A binder to this site on the damage-inducible protein DinB, from Bacillaceae, faced a mixed chemical problem. Greasy side chains lay among histidines, glutamates and exposed backbone groups. Covering nonpolar surface is generally favorable, but a polar group stripped of water needs a new partner.

The target sequence: MKKSTHYKDYFLAHRLVTNELVEKIGNNHYNYKPTDTSMSAKELVVHMLTSFYQFVSAAAKRTPTPLHDENADINLTELAKLYTEESVKIIESLAEEDLDEIIDLTAVLGLKLPAEKIINLAIDHEINHKGNLFVYVRGMGHTDLPMFIRK

The starting binder, a 124-residue nanobody: QVQLVESGGGLVQAGDSLTLSCAASGRSISDYIVGWFRQHPGKEREFVASINSAFGSTYYADSVKGRFTISRDDVKNMVYLQMNSLKPEDTAVYYCAAGNLMSDLTNPENVKYWGQGTQVTVSS

Numbering runs sequentially along each chain and follows no antibody scheme. Every structure and effect described here came from computational prediction, and none was measured. Each round altered the best design so far, called the incumbent, and was compared with it.

## Round 1: positions 50 and 100

With p.Ser50Tyr in CDR2 and p.Asn100Asp in CDR3, the binder's predicted grip on the target loosened greatly. Ser50 had only grazed target Ala107, and Asn100 target Gln54. The variant could not be placed reliably, so neither the added bulk nor the added charge could be singled out. The starting design stayed.

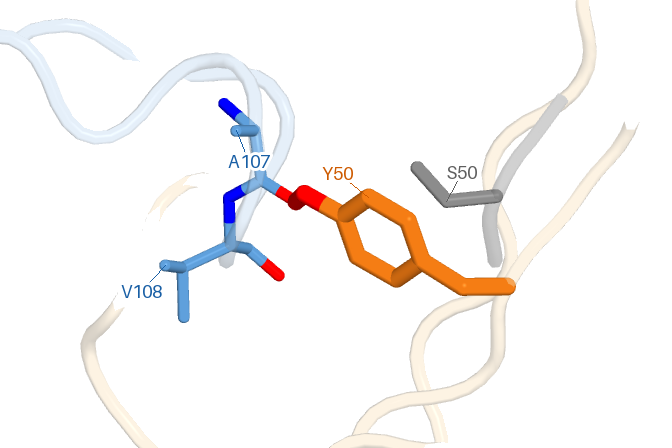
The p.Ser50Tyr mutation near Ala107 and Val108, with the old side chain in gray, the new one in orange and target residues in blue. Throughout, dashed lines are the polar contacts of just the one model drawn; the discussion ignores those that don't recur across predictions.

## Round 2: position 52

The p.Asn52Gly variant, altered in CDR2, was predicted to be a looser binder than the incumbent. Asn52 had rested against target Val108 and hydrogen-bonded to its backbone. Glycine has no side chain for either job, which plausibly explained the loss, although no dependable pose emerged. The mutation was dropped.

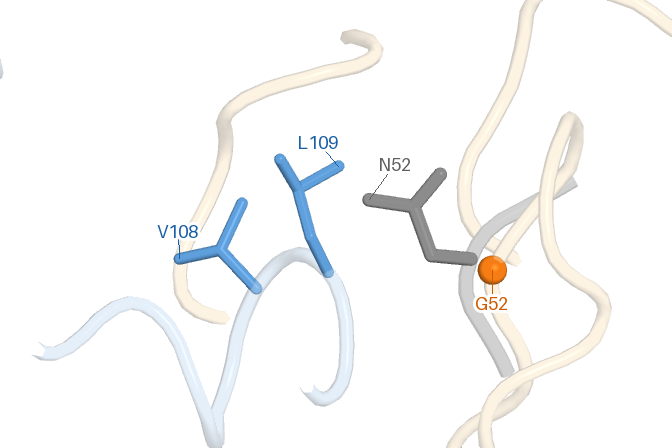
The p.Asn52Gly mutation near target Val108 and Leu109.

## Round 3: position 101

Applied to CDR3, p.Leu101Phe yielded a much tighter binder in the model. Leucine had packed only against target Phe55. Phenylalanine also reached target His47, Ser51 and His125, and its backbone hydrogen-bonded to target Gln54. Binder Asp31 gained a hydrogen bond to target His47, while binder Ser57 stopped packing on target Leu109. A broad, flat ring seemed to suit this aromatic-rich helical surface. The variant became the incumbent.

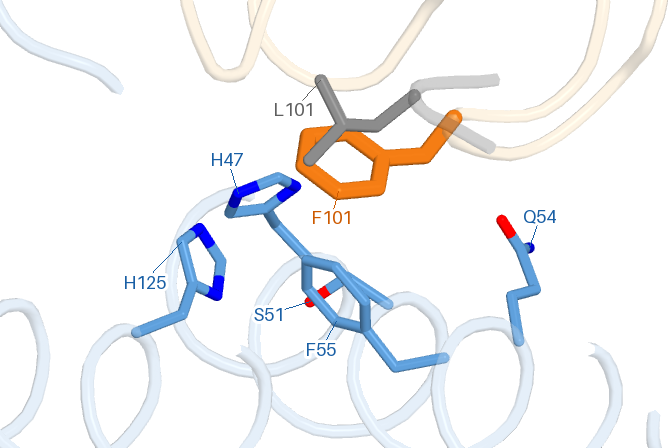
The p.Leu101Phe mutation among target His47, Ser51, Gln54, Phe55 and His125.

## Round 4: position 54

Introduced into the incumbent's CDR2, p.Ala54Trp weakened predicted binding. Alanine had scarcely met target Leu109, whereas tryptophan lay against target Phe55, Leu109 and His125. Binder Ser57 regained its packing on Leu109, but the binder's own Phe55 lost target Leu121. The large indole may have displaced a well-seated neighbor, and it was not kept.

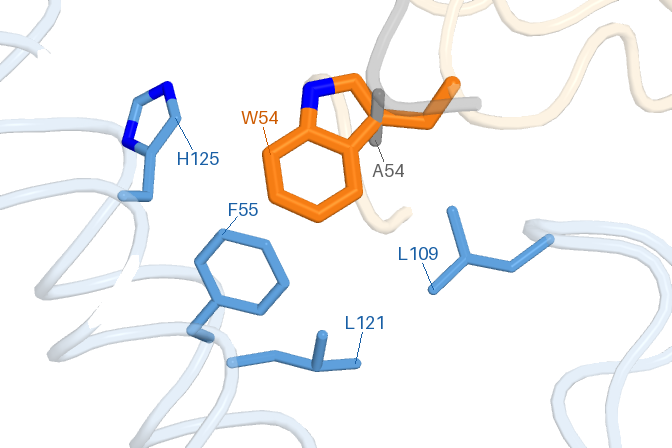
The p.Ala54Trp mutation beside target Phe55, Leu109, Leu121 and His125.

## Round 5: positions 52 and 103

The mutant combining p.Asn52Ile in CDR2 with p.Ser103Met in CDR3 was expected to bind far less avidly than the incumbent. Asn52 had packed on target Val108 and Leu109 and bonded to the Val108 backbone, which Ser103 barely approached. Isoleucine, like glycine, cannot supply that side-chain hydrogen bond. With no trustworthy pose and a second mutation present, however, the cause remained open. Both were discarded.

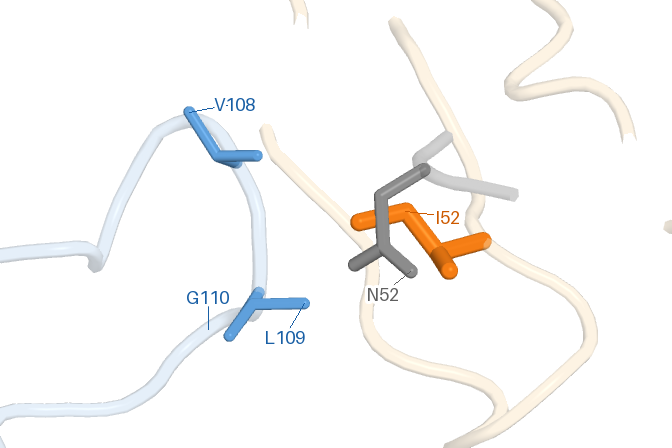
The p.Asn52Ile mutation near target Val108, Leu109 and Gly110.

## Round 6: position 59

The computed grip of the p.Tyr59Arg variant slackened sharply. This CDR2 tyrosine had lain across target Thr106 and Ala107, and with arginine the complex could not be modelled with confidence. A flexible, charged chain was probably a poor substitute for a ring on that small, uncharged patch. Tyr59 remained.

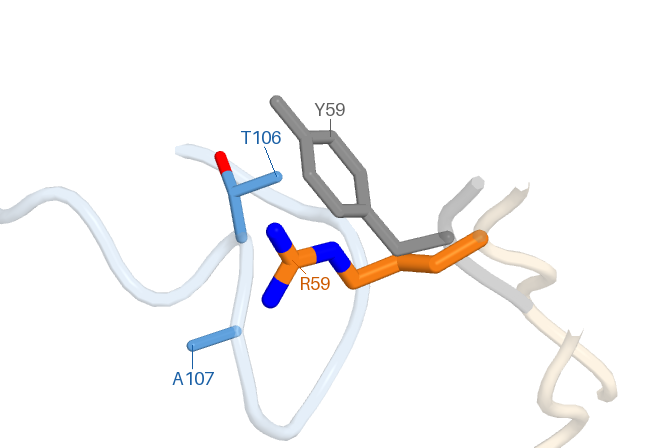
The p.Tyr59Arg mutation near target Thr106 and Ala107.

## Round 7: position 33

For p.Ile33Phe in CDR1, the prediction was looser binding than the incumbent's. Isoleucine had only brushed target Ala107 and Val108, while phenylalanine packed on Val108 and Leu109. Meanwhile binder Asp31 lost its hydrogen bond to target His47, and binder Met102 lost both its backbone bond to target Gln54 and its contact with target Leu105. The rigid ring apparently unsettled more than it added, and the incumbent stood.

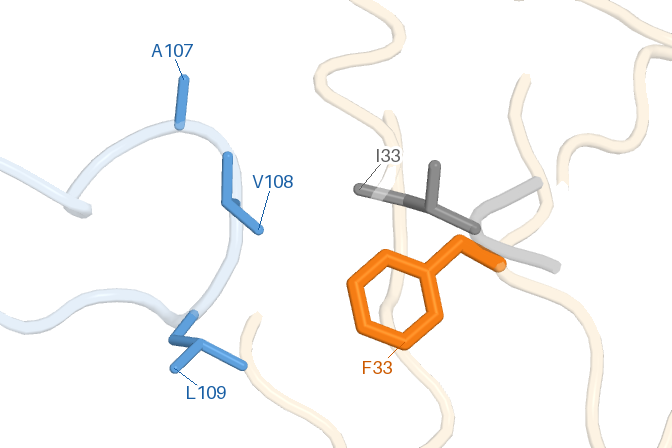
The p.Ile33Phe mutation beside target Ala107, Val108 and Leu109.

## Round 8: positions 33 and 112

Together, p.Ile33Phe and the CDR3 mutation p.Lys112Ile yielded a far looser predicted binder. The ring now rested on target Ala107 and Val108, binder Ser57 packed on target Leu109, and binder Met102 again lost target Leu105. Lys112 had formed a salt bridge with target Glu70, but isoleucine made no lasting contact. Since p.Ile33Phe alone had cost less, the missing charge pair probably deepened the loss. Neither was retained.

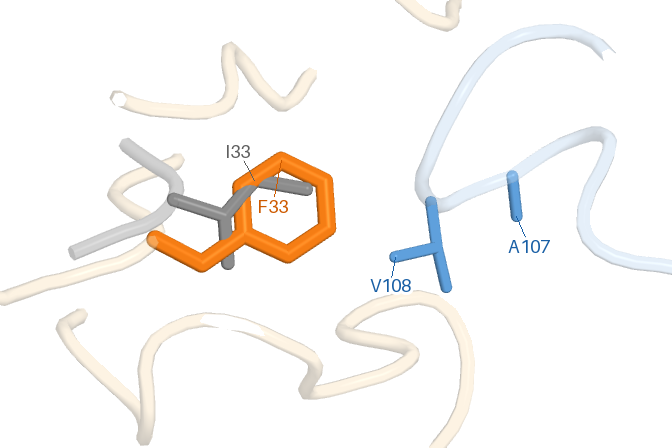
The p.Ile33Phe mutation in the double mutant, beside target Ala107 and Val108.

## Round 9: positions 59 and 106

Engineered into the incumbent, p.Tyr59Ala and the CDR3 mutation p.Thr106Asn greatly reduced modelled binding. Tyr59 had covered target Thr106 and Ala107, whereas the binder's own Thr106 had hardly touched Ala107. No reliable pose was found. Loss of the ring was a reasonable suspect given round 6, but the pairing prevented a firm assignment. Both were set aside.

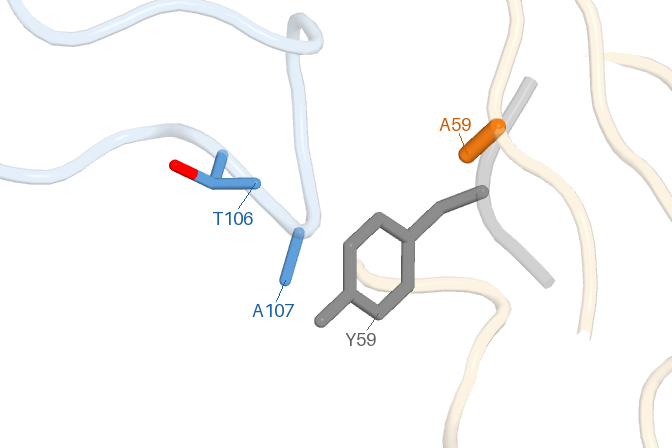
The p.Tyr59Ala mutation near target Thr106 and Ala107.

## Round 10: position 103

The p.Ser103Leu mutant was expected to bind much less avidly than the incumbent. Serine had sat at the fringe of target Val108, and leucine instead pressed on target Gln54. Binder Met102 lost its backbone bond to that glutamine, binder Asp31 its bond to target His47, and binder Phe55 its contact with target Leu121. A larger greasy group here may have shifted the binder, a reading compatible with the methionine in round 5. Serine stayed.

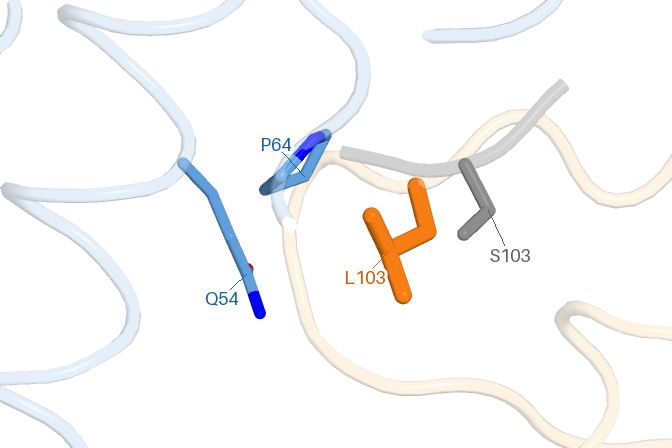
The p.Ser103Leu mutation with target Gln54 and Pro64.

## Round 11: position 102

With p.Met102Asn in CDR3, the predicted grip loosened greatly. Methionine had nestled among target Gln54, Phe55, Leu105, Val108 and Leu109, with its backbone bonded to Gln54. The variant gave no credible pose. A short polar amide presumably could neither fill this largely hydrophobic hollow nor repay the cost of shedding water. Met102 was kept.

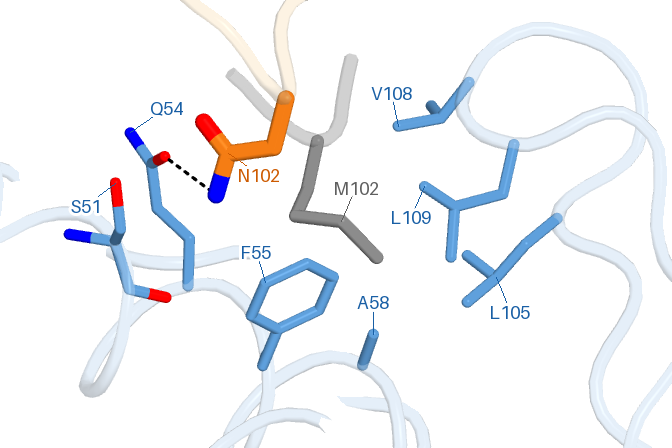
The p.Met102Asn mutation amid target Gln54, Phe55, Leu105, Val108 and Leu109.

## Round 12: position 31

The CDR1 variant p.Asp31Thr was predicted to bind more tightly than the incumbent. Aspartate had touched and hydrogen-bonded to target His47. Threonine gave up the bond but packed on both His47 and target Met39. Binder Tyr32 gained a hydrogen bond to target Glu70, and binder Ser57 packed on target Leu109 as binder Phe55 left it. A neutral, methyl-bearing side chain may have been easier to bury here than a carboxylate. This became the incumbent.

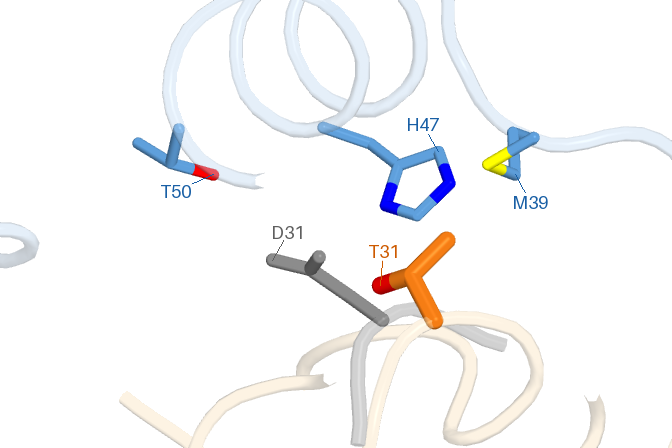
The p.Asp31Thr mutation near target Met39, His47 and Thr50.

## Round 13: position 101

Applied to this binder, p.Phe101Val yielded much weaker computed binding. The ring had packed on target His47, Ser51 and Phe55, with a backbone bond to Gln54, and valine merely skimmed them. Binder Arg27 also traded its salt bridge and other contacts with target Glu70 for a salt bridge to target Glu43. As with the original leucine, hydrophobicity without the ring's reach seemed insufficient. Phe101 remained.

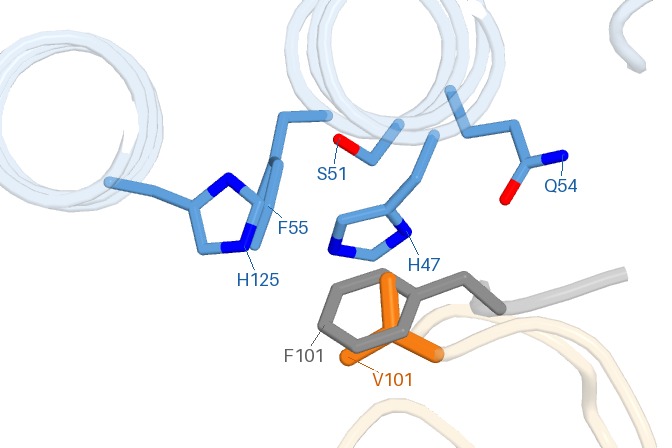
The p.Phe101Val mutation among target His47, Ser51, Gln54, Phe55 and His125.

## Round 14: positions 33 and 53

Built into the incumbent together, p.Ile33Gln in CDR1 and p.Ser53Gly in CDR2 tightened predicted binding. Where isoleucine had grazed target Ala107 and Val108, glutamine hydrogen-bonded to the Val108 backbone. Position 53 made no persistent contact before or after. Binder Asn52 and Phe55 gained packing on target Leu109, while binder Ser57 lost it and binder Met102 lost target Leu105. A flexible amide may have suited this spot better than the earlier phenylalanine, but glycine could also have relaxed CDR2, so neither earned sole credit. Both were carried forward.

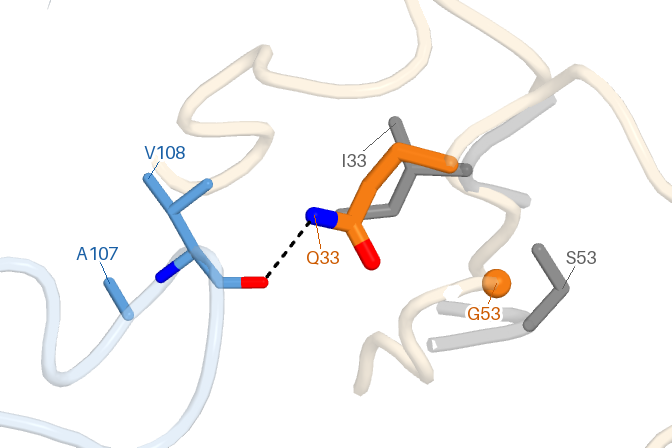
The p.Ile33Gln and p.Ser53Gly mutations, with target Ala107 and Val108.

## Round 15: position 59

The p.Tyr59Val mutant was expected to bind less avidly than the incumbent. Valine kept the contact with target Ala107 but no longer reached target Thr106. Binder Asp104 came to rest on Ala107, and binder Phe101 lost its backbone bond to target Gln54. Taken with arginine and alanine, this suggested that the patch preferred a broad ring. Tyrosine stayed.

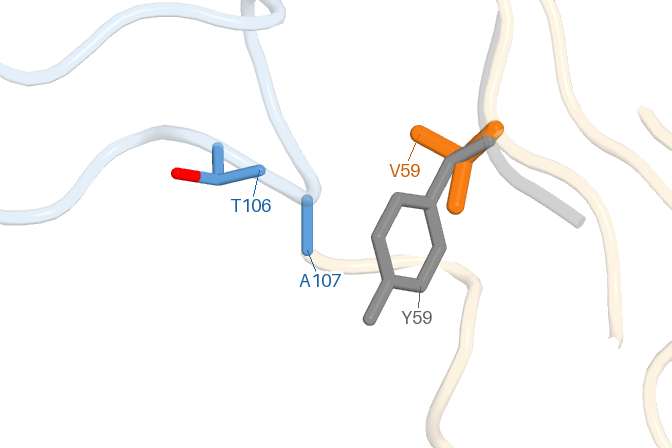
The p.Tyr59Val mutation beside target Thr106 and Ala107.

## Round 16: position 32

The modelled grip of the CDR1 variant p.Tyr32Phe neither tightened nor loosened appreciably. In this incumbent Tyr32 only brushed target Glu70, and phenylalanine made no consistent contact. The hydroxyl therefore appeared to contribute little, despite its bond in round 12. The incumbent was unchanged.

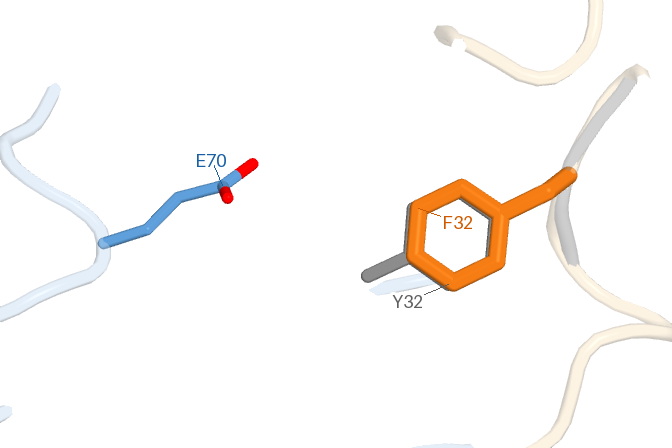
The p.Tyr32Phe mutation near target Glu70.

## The resulting design

The best design came from round 14 and carried p.Asp31Thr, p.Ile33Gln, p.Ser53Gly and p.Leu101Phe. It was predicted to bind far better than the starting nanobody, with a confidently modelled interface.

Its sequence: QVQLVESGGGLVQAGDSLTLSCAASGRSISTYQVGWFRQHPGKEREFVASINGAFGSTYYADSVKGRFTISRDDVKNMVYLQMNSLKPEDTAVYYCAAGNFMSDLTNPENVKYWGQGTQVTVSS

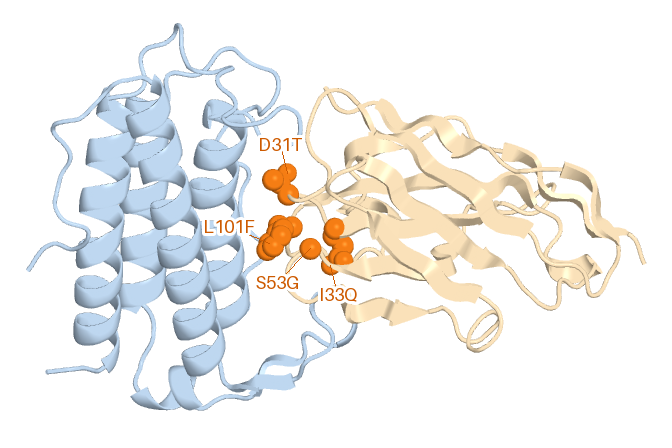
The whole final complex, with the target in pale blue, the binder in pale orange and side chains that differ from the start as orange spheres.

## What the target asked of a binder

The predictions favored a hydrophobic center in CDR3: an aromatic ring at binder position 101 against target His47, Ser51 and Phe55, and a long nonpolar methionine at 102 against target Phe55, Val108 and Leu109. Both backbones bonded to target Gln54.

Along target residues 106 to 109, they favored tyrosine at binder position 59, asparagine at 52, and glutamine at 33 paired with glycine at 53. Binder Phe55 covered target Leu109, Leu111 and Leu121, although it was never varied. At the rim, neutral threonine at 31 suited target His47, and a positive charge at 112 appeared to suit target Glu70, which binder Arg27 also engaged.

The predictions disfavored shrinking the anchors at 59 and 101, putting a charge at 59 or a short polar group at 102, and adding greasy bulk at 33, 54 or 103. Such bulk made new contacts, but repeatedly at the expense of existing ones.